# Recognizing a mixed surface on a PTS EIIA domain

A protein surface that mixes charged groups, exposed backbone and nonpolar patches sets a binder a difficult chemical problem. Covering the nonpolar parts is rewarding, but each polar group buried along with them gives up water and needs a new partner. The target here, a PTS EIIA type-1 domain-containing protein from Enterococcus columbae, presents such a surface to an antibody Fv. All structures, and all judgments of whether a change helps or harms binding, are computed rather than measured.

Target sequence: MGKGIAVKPTAGVVYAPFDGKVTALLPSKHAIDLTNNQGVGLLIHIGKDTVELNGNHFEAYVSLNQLVKKGDKLLSFDIDQLVSEGYTVTTPIIITNTAEYSAVTFEDGNIKIEV

Starting design: VH: QVQLQQSGADLVRPGASVKLSCTASGFTSTQDEMHWVKQRPEQGLEWIGRIFPLRGKAKYAPKFQDKATLTADTSSNTAYLQLSSLTSEDTAVYYCGRDWVEQSWGQGTTLTVSS VL: DIVMTQSQKLMSTSVGDRVSITCKASQIVSYFVAWYQQKPGQSPKPLIYLAFLRHTGVPDRFTGSGSGTDFTLTINNVQSDDLADYFCLQEYKTPETFGAGTKLELK

Computed backbone of the complex, before any changes:
């Protein structure tokens, strides 16, 4: 069973929650997969149907296979523009490989993972 | 869990229009959503569409684009589903629901289209 | 439109059993599958969202799994209160689409 939450973002910026590697980044820049140094996989998917935008209103600050450190800026998106165009911006944040972790928590846009 | 109050059962004639209502406790964010779903015993559950009440922007399933109109009145915290050119195929229970993640549902409104 | 197929229309079980209800998407839907419980005369009750996250108040005996196209709702230690219709929903792509449902009944 995986762990995760869904959040309604208040700011349109995604930061790396841990040190690791970008293991997937869609061309539309609406979703990113990270893997930390311990092999924990994390999916961050901004909204739903946002692939339809073909990258409009999204920016990526990292590339596929790039090493990242906790706090590095990954993606940005324009919340007001997405909502004005009829897109849901609620963002699932999912640990994608079943984990020994006891909790996933969020604080000021950061993800905290407990073992 | 019912946090939404829907309008009561309605009986209408073919060819008419009807406007169903769904009252929430509030719409406080431009990201707040209201979804509508149709249920018939033999055809199951069908998603009609979604509106962002504070923006007035809606999306529809293609099947319902010429049948349904979603609107909202933010001063009364009420979302509306208008159905036009009613036929016997529109006889169903109609549900409203909030956020796709939380998925709070109203109690349903039974619409009967009968000559 | 993405078709969600629940191949089991009716499942018979006993209290205390473990049951698995399946749902298959016609296209990849990542983790964006929800599960609902519906009893006669009631609105659907959310159980699971994002394939495996329990909605508030849902007992631990309900578990969701899967990704991509193949999804499962598992009910451990079935209780008499669990006898209902169960529906999957994909929320990945507009229009959102439901499975036809699986009825769980006592033997």
């Amino acid at each position: 069973m995986g762990k995760g939450i869904a959040v309604k973002p208040t700011a349109g910026v995604v930061y790396a929650p841990f040190d690791g590697k970008v293991t997937a980044l869609l061309p539309s820049k609406h979703a990113i997969d990270l893997t930390n140094n311990q092999g924990v996989g994390l999916l961050i998917h901004i909204g739903k149907d946002t692939v339809e935008l073909n990258g409009n209103h999204f920016e990526a600050y990292v590339s596929l296979n790039q090493l990242v450190k906790k706090g590095d800026k990954l993606l940005s998106f324009d919340i007001d523009q997405l909502v004005s165009e009829g897109y849901t911006v609620t963002t699932p944040i999912i640990i994608t490989n079943t984990a020994e972790y006891s909790a996933v928590t969020f604080e000021d846009g950061n993800i905290k993972i407990e073992v | 869990q019912v946090q939404l109050q829907q309008s009561g059962a309605d009986l209408v004639r073919p060819g008419a229009s009807v406007k169903l209502s769904c009252t929430a406790s509030g719409f406080t964010s431009t990201q707040d959503e209201m979804h509508w779903v149709k249920q018939r015993p033999e055809q199951g559950l069908e998603w009609i569409g979604r509106i962002f009440p504070l923006r007035g922007k809606a999306k529809y399933a293609p099947k319902f684009q010429d049948k349904a109109t979603l609107t909202a009145d933010t001063s009364s915290n009420t979302a509306y589903l208008q159905l036009s050119s009613l036929t016997s195929e529109d006889t169903a229970v109609y549900y409203c629901g909030r956020d796709w993640v939380e998925q709070s549902w109203g109690q349903g409104t039974t619409l009967t289209v009968s000559s | 439109d993405i078709v969600m197929t629940q191949s089991q229309k009716l499942m018979s079980t006993s209290v205390g059993d473990r049951v698995s209800i399946t749902c298959k998407a016609s296209q990849i839907v990542s983790y964006f599958v929800a599960w609902y419980q519906q009893k006669p005369g009631q609105s659907p009750k959310p159980l699971i969202y994002l394939a495996f996250l329990r909605h508030t108040g849902v007992p631990d005996r309900f578990t969701g799994s899967g990704s991509g196209t193949d999804f499962t709702l598992t009910i451990n230690n079935v209780q008499s209160d669990d006898l209902a219709d169960y529906f999957c929903l994909q929320e990945y792509k507009t229009p959102e689409t439901f499975g036809a449902g699986t009825k769980l009944e006592l033997k």

Residues are numbered sequentially along each chain, without an antibody numbering scheme. The starting antibody is the initial working design, and a variant replaces it only when predicted to bind better.

## The heavy chain at the target's helix and adjoining loop

Heavy-chain F52N replaces a CDR-H2 phenyl ring that rests against the target's V83, G86, Y87 and T88, where a helix runs into a loop. Introduce this change and the prediction is a decline in binding. The asparagine only grazes V83, and heavy-chain R50 loses its hydrogen bond to the target's G86 backbone. A short polar amide probably covers this patch poorly.

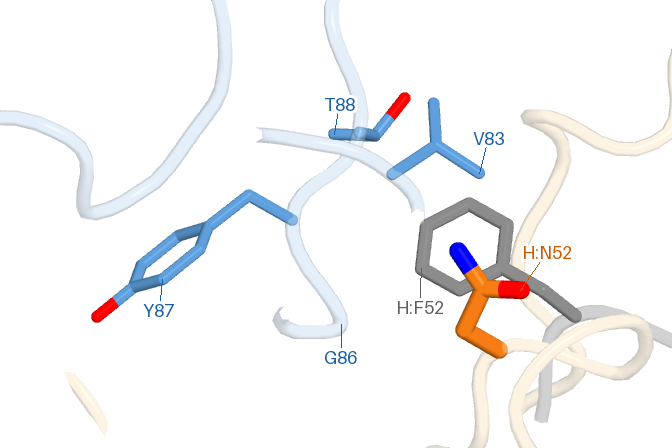
Heavy-chain F52N beside target V83, G86, Y87 and T88, with the old side chain gray, the new one orange and the target's residues blue. Only one of the repeated predictions is pictured each time, with dashes for its possible hydrogen bonds; only those that persist from model to model count as bonds in the text.

Heavy-chain F52Q + light-chain F52V alters the same ring along with one in CDR-L2 that meets the target's G2, K3 and I94. The variant is modelled as a worse binder than the working design. The glutamine skims G86, Y87 and T88, the valine keeps only K3, and light-chain L53 shifts from the target's I5 toward G2 and K3. Lost nonpolar contact at either site could be responsible.

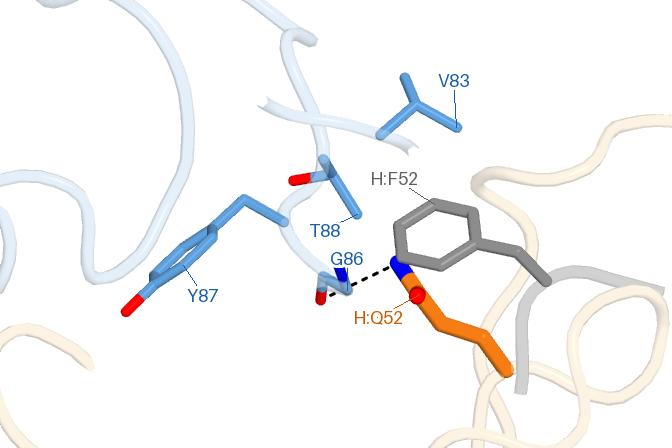
Heavy-chain F52Q with target V83, G86, Y87 and T88.

In heavy-chain Q31I + R55W, the original glutamine hydrogen-bonds to the target's P9 backbone and touches I79 and V89, while the arginine forms a salt bridge with the target's D80. The computed effect on binding is unfavorable. The variant cannot be placed reliably, so its contacts are unknown, but neither new side chain could reproduce the polar interaction it replaces.

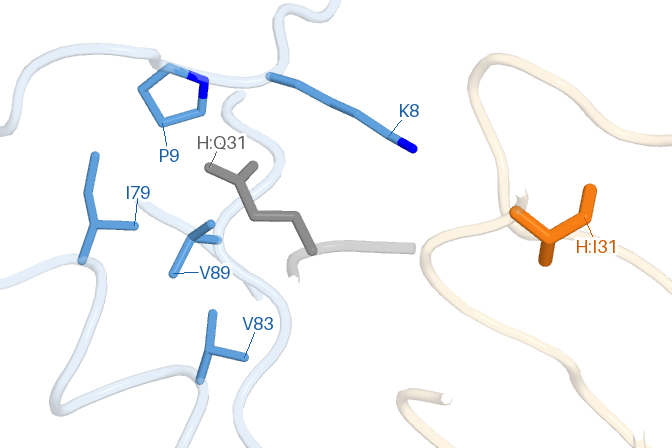
Heavy-chain Q31I, laid onto the working design's pose, with target K8, P9, I79, V83 and V89.

## Around the target's K8 and H45

Heavy-chain D99N + light-chain S30R changes a CDR-H3 aspartate paired with the target's K8 and a serine that just reaches the target's L43. As far as predicted binding goes, the pair is strongly detrimental. No dependable structure emerges. Neutralizing a partner of K8 is a plausible cause, although the bulk and charge of the arginine may also count.

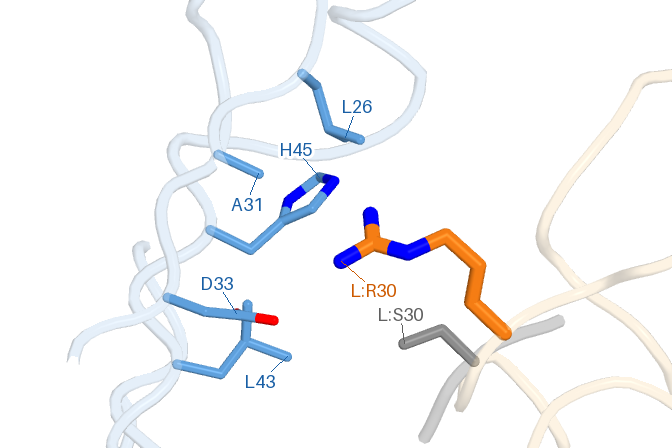
Light-chain S30R with target L26, A31, D33, L43 and H45.

Light-chain Y92N shortens a CDR-L3 residue that has only glancing contact with the target's H45 and D49. Make this change and modelled binding declines. The position of the asparagine is uncertain, and the tyrosine's sparse contacts do not explain the loss. The ring may help to shape the antibody's own loop.

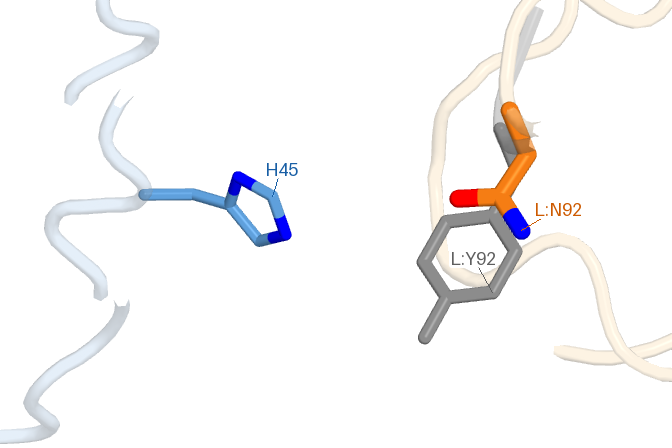
Light-chain Y92N near target H45.

Heavy-chain D32N + V101T alters the other aspartate paired with the target's K8, together with a valine lying against the target's A6 and T90. This variant is expected to be a far worse binder than the working design. Its bound geometry is unresolved. Both changes roughly preserve shape, which suggests that the missing charge, the added hydroxyl or both are at fault.

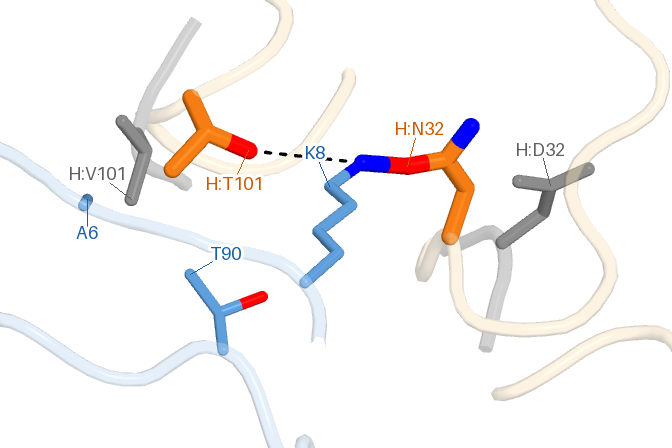
Heavy-chain D32N + V101T with target A6, K8 and T90.

Heavy-chain V101S + light-chain F52R replaces that valine again, along with the ring that covers the target's G2, K3 and I94. The predicted effect is highly unfavorable. The model offers no trustworthy contacts, but each change puts a polar group where a nonpolar one sat, which would likely make burial more costly.

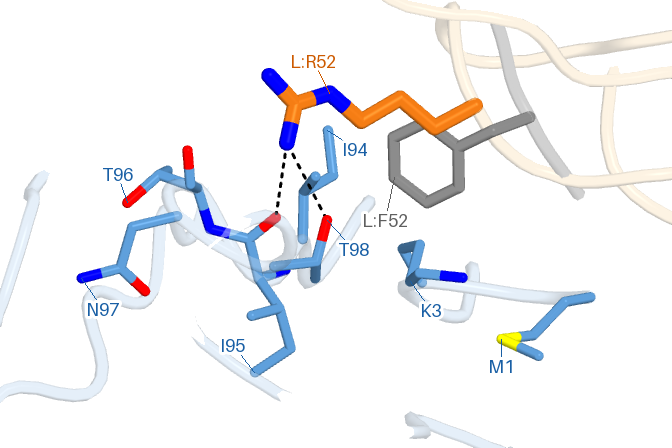
Light-chain F52R with target residues including K3, I94, I95 and T96.

## The light chain over the target's P92 and I94

Heavy-chain D32Y + light-chain F32W + light-chain F52Y changes, respectively, a partner of the target's K8, a ring against its H45 and P92, and the ring beside its I94. For binding, the combination is computed to be severely detrimental. No pose is reliable enough to inspect. The tyrosine cannot keep the aspartate's salt bridge, and every new side chain is larger, so lost charge pairing and crowding are both candidates.

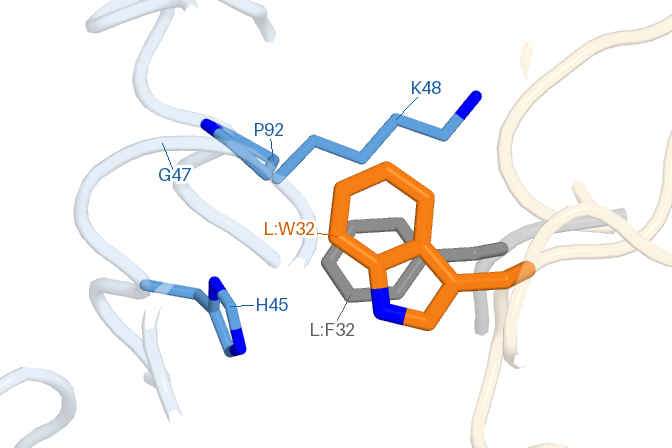
Light-chain F32W with target H45, G47, K48 and P92.

Heavy-chain T30L + light-chain L50Y enlarges a threonine at the fringe of the target's D80 and V83 and a leucine seated on the target's P92. Introduce both and predicted binding falls steeply. Where the new side chains settle is unclear. The space over P92 may be too tight for tyrosine, though the heavy-chain change cannot be excluded.

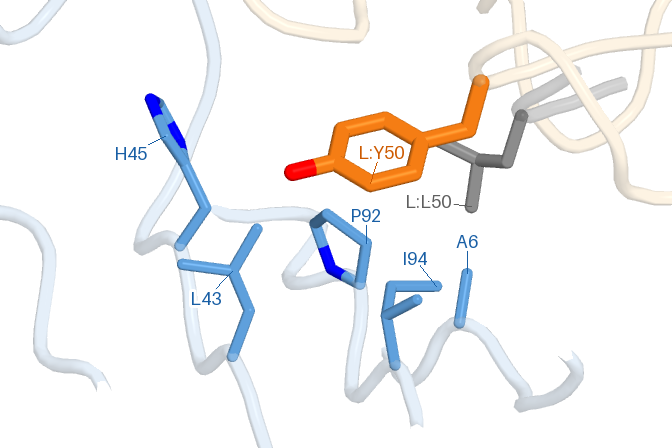
Light-chain L50Y with target A6, L43, H45, P92 and I94.

Light-chain F32Y + F52W + T94V alters the rings over the target's P92 and I94, plus a threonine that hydrogen-bonds to the target's D49 through both backbone and side chain. The variant is modelled as a much poorer binder than the working design. It yields no convincing arrangement on the target. Valine lacks the hydroxyl that serves D49, and the larger rings may fit badly, but these effects cannot be separated.

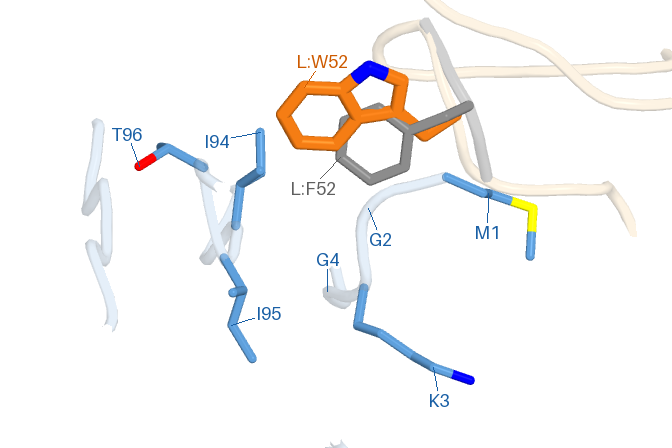
Light-chain F52W, superimposed on the working design's pose, with target residues including G2, K3, G4 and I94.

## The target's loops at T88 and K48

Heavy-chain E33D removes a methylene group from a glutamate that lies against the target's T88 and hydrogen-bonds to it. The expected effect on binding is unfavorable. The aspartate loses T88 and merely brushes G86. Elsewhere, heavy-chain Q31 and F52 part from the target's V89 and Y87, respectively, and light-chain T94 loses its backbone hydrogen bond to D49. Since the charge is unchanged, shorter reach and an altered seating of the antibody are the likely causes.

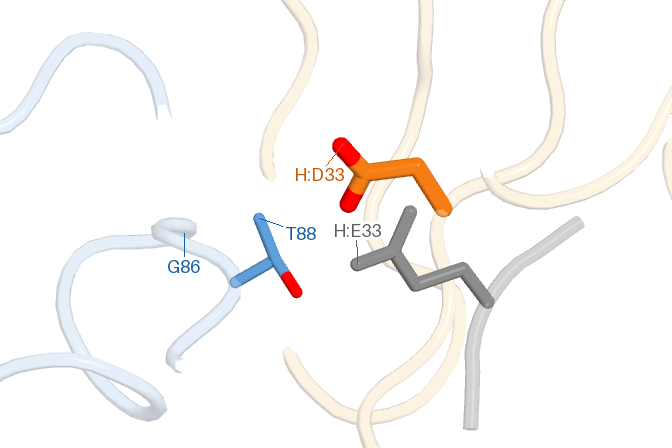
Heavy-chain E33D with target G86 and T88.

Heavy-chain F52S puts a small alcohol in place of the ring spanning the target's V83, G86, Y87 and T88. As far as modelled binding goes, the change is detrimental. Although the serine cannot be located with confidence, the result agrees with those for asparagine and glutamine: this patch appears to disfavor polar side chains.

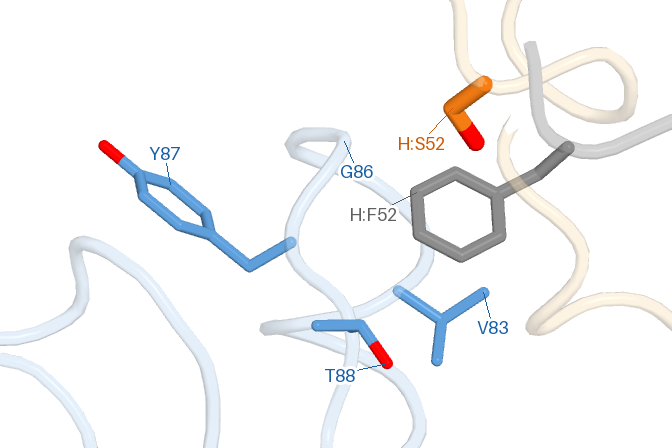
Heavy-chain F52S with target V83, G86, Y87 and T88.

Heavy-chain R50H + heavy-chain F52S + light-chain Y92N removes the arginine bonded to the target's G86 backbone, the neighboring ring, and the tyrosine at the edge of the target's H45 and D49. Combine them and the computed result is a large decline in binding. The contacts remain undetermined. The serine and asparagine changes are each predicted to hurt alone, so their costs may add up, while the histidine's share is unknown.

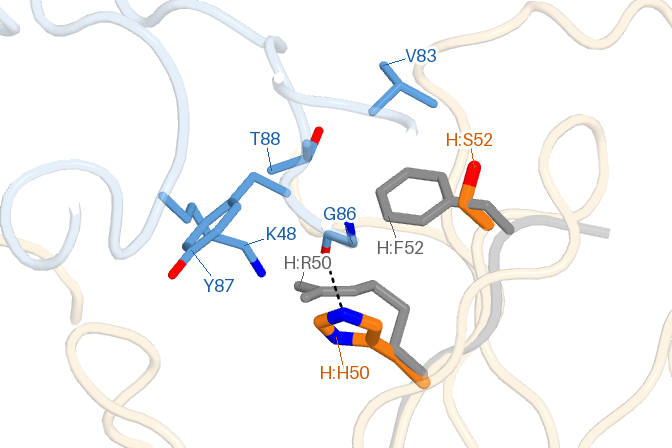
Heavy-chain R50H + F52S with target K48, V83, G86, Y87 and T88.

Heavy-chain F52L + light-chain T94S changes the same ring and the threonine bonded to the target's D49. This variant is predicted to be a better binder than the working design, and both changes are carried forward. The leucine lies against the target's G86 and T88, and the serine retains the backbone and side-chain hydrogen bonds to D49.

Other contacts rearrange. Heavy-chain T30 gains the target's V83, and heavy-chain Q31 gains contact with the target's K8 and a hydrogen bond to its V89 backbone. Among the losses is the salt bridge from light-chain E91 to the target's K48. Each change trims bulk while keeping its chemical character, which may let the antibody settle more closely, but neither can be credited alone.

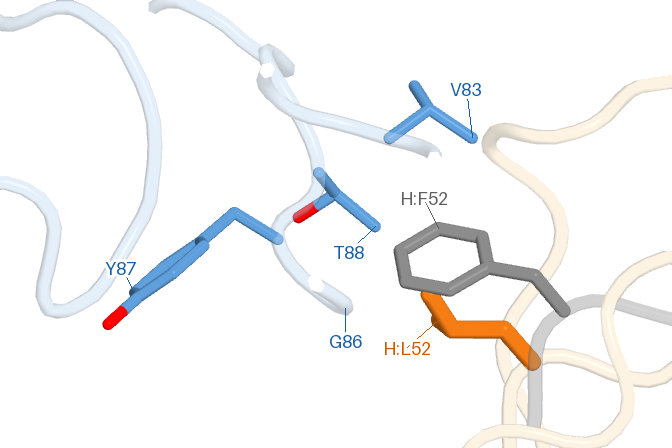
Heavy-chain F52L with target V83, G86, Y87 and T88.

Heavy-chain R50T + heavy-chain W100F + light-chain K93L replaces the arginine bonded to the target's G86, a tryptophan against its G47, K48, T90 and P92, and a lysine that scarcely meets its D49. The computed effect on binding is favorable, and all three join the working design. The phenylalanine keeps the tryptophan's partners and adds T88. The threonine is only marginally in contact with K48, as is the leucine with D49 and V51.

Meanwhile, heavy-chain R55 regains a salt bridge with the target's D80, and heavy-chain E33 lets go of T88. The hydrogen bonds from heavy-chain R50 and E33 therefore seem dispensable in this setting. The smaller ring may fit better, and removing positive charge near the target's K48 may ease repulsion, though no variant isolates either effect.

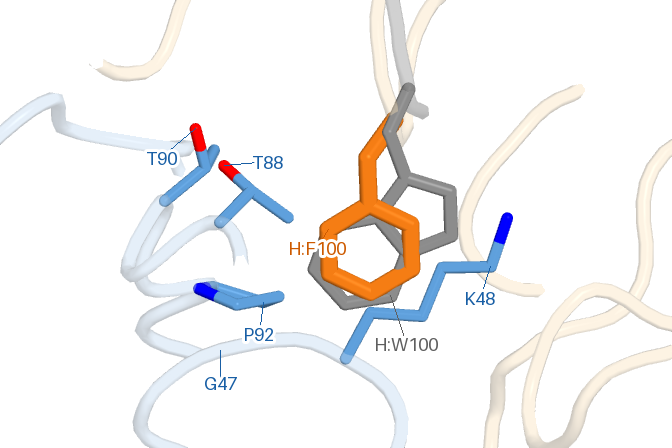
Heavy-chain W100F with target G47, K48, T88, T90 and P92.

## The target's strand at G4

Light-chain L53T changes a CDR-L2 leucine that leans on the target's K3 and G4. For predicted binding, the change is beneficial, and it is kept. The threonine hydrogen-bonds to the G4 backbone, and light-chain L50 gains contact with the target's G4 and I5, while heavy-chain F100 loses G47. A short side chain with a hydroxyl probably suits this strand because it can satisfy a backbone group that leucine can only cover.

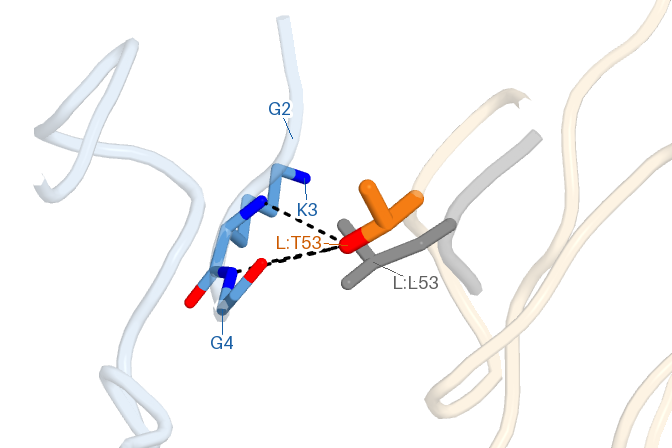
Light-chain L53T with target G2, K3 and G4.

## The interface as a whole

The best design carries heavy-chain R50T + F52L + W100F and light-chain L53T + K93L + T94S. It is predicted to bind far better than the starting antibody, and its interface is modelled with confidence.

Final design: VH: QVQLQQSGADLVRPGASVKLSCTASGFTSTQDEMHWVKQRPEQGLEWIGTILPLRGKAKYAPKFQDKATLTADTSSNTAYLQLSSLTSEDTAVYYCGRDFVEQSWGQGTTLTVSS VL: DIVMTQSQKLMSTSVGDRVSITCKASQIVSYFVAWYQQKPGQSPKPLIYLAFTRHTGVPDRFTGSGSGTDFTLTINNVQSDDLADYFCLQEYLSPETFGAGTKLELK

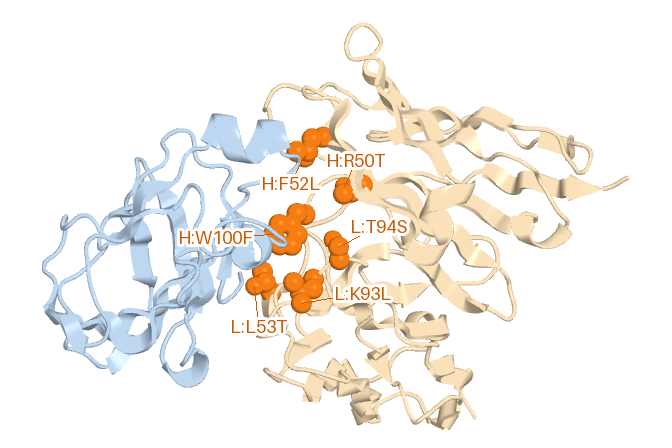
The final complex, with the target pale blue, the binder pale orange and the side chains that differ from the start shown as orange spheres.

The predictions favor nonpolar side chains of moderate size over the target's packing surfaces. Heavy-chain L52 covers the target's V83 and G86 to T88, heavy-chain F100 spans its K48, T88, T90 and P92, and heavy-chain V101 meets its A6. Light-chain Y31, F32 and L50 cover the target's L43, H45, P92 and I94, with light-chain F52 beside its K3.

They also favor a matching partner for the target's polar groups. Heavy-chain D32 and D99 pair with the target's K8, light-chain E96 with its K48, heavy-chain R55 with its D80, and heavy-chain K59 with its D49. Small hydroxyl-bearing residues, light-chain S94 and T53, serve the target's D49 and G4 backbone, respectively.

The clearest things to avoid, each predicted to weaken binding alone, are a small polar residue at heavy-chain 52, aspartate at heavy-chain 33 and asparagine at light-chain 92. Evidence from combined changes also argues, less directly, against neutralizing the partners of K8, making heavy-chain 101 polar, or enlarging light-chain 32, 50 and 52. On this surface the predictions favor compact side chains that preserve nonpolar cover and keep the charged groups paired.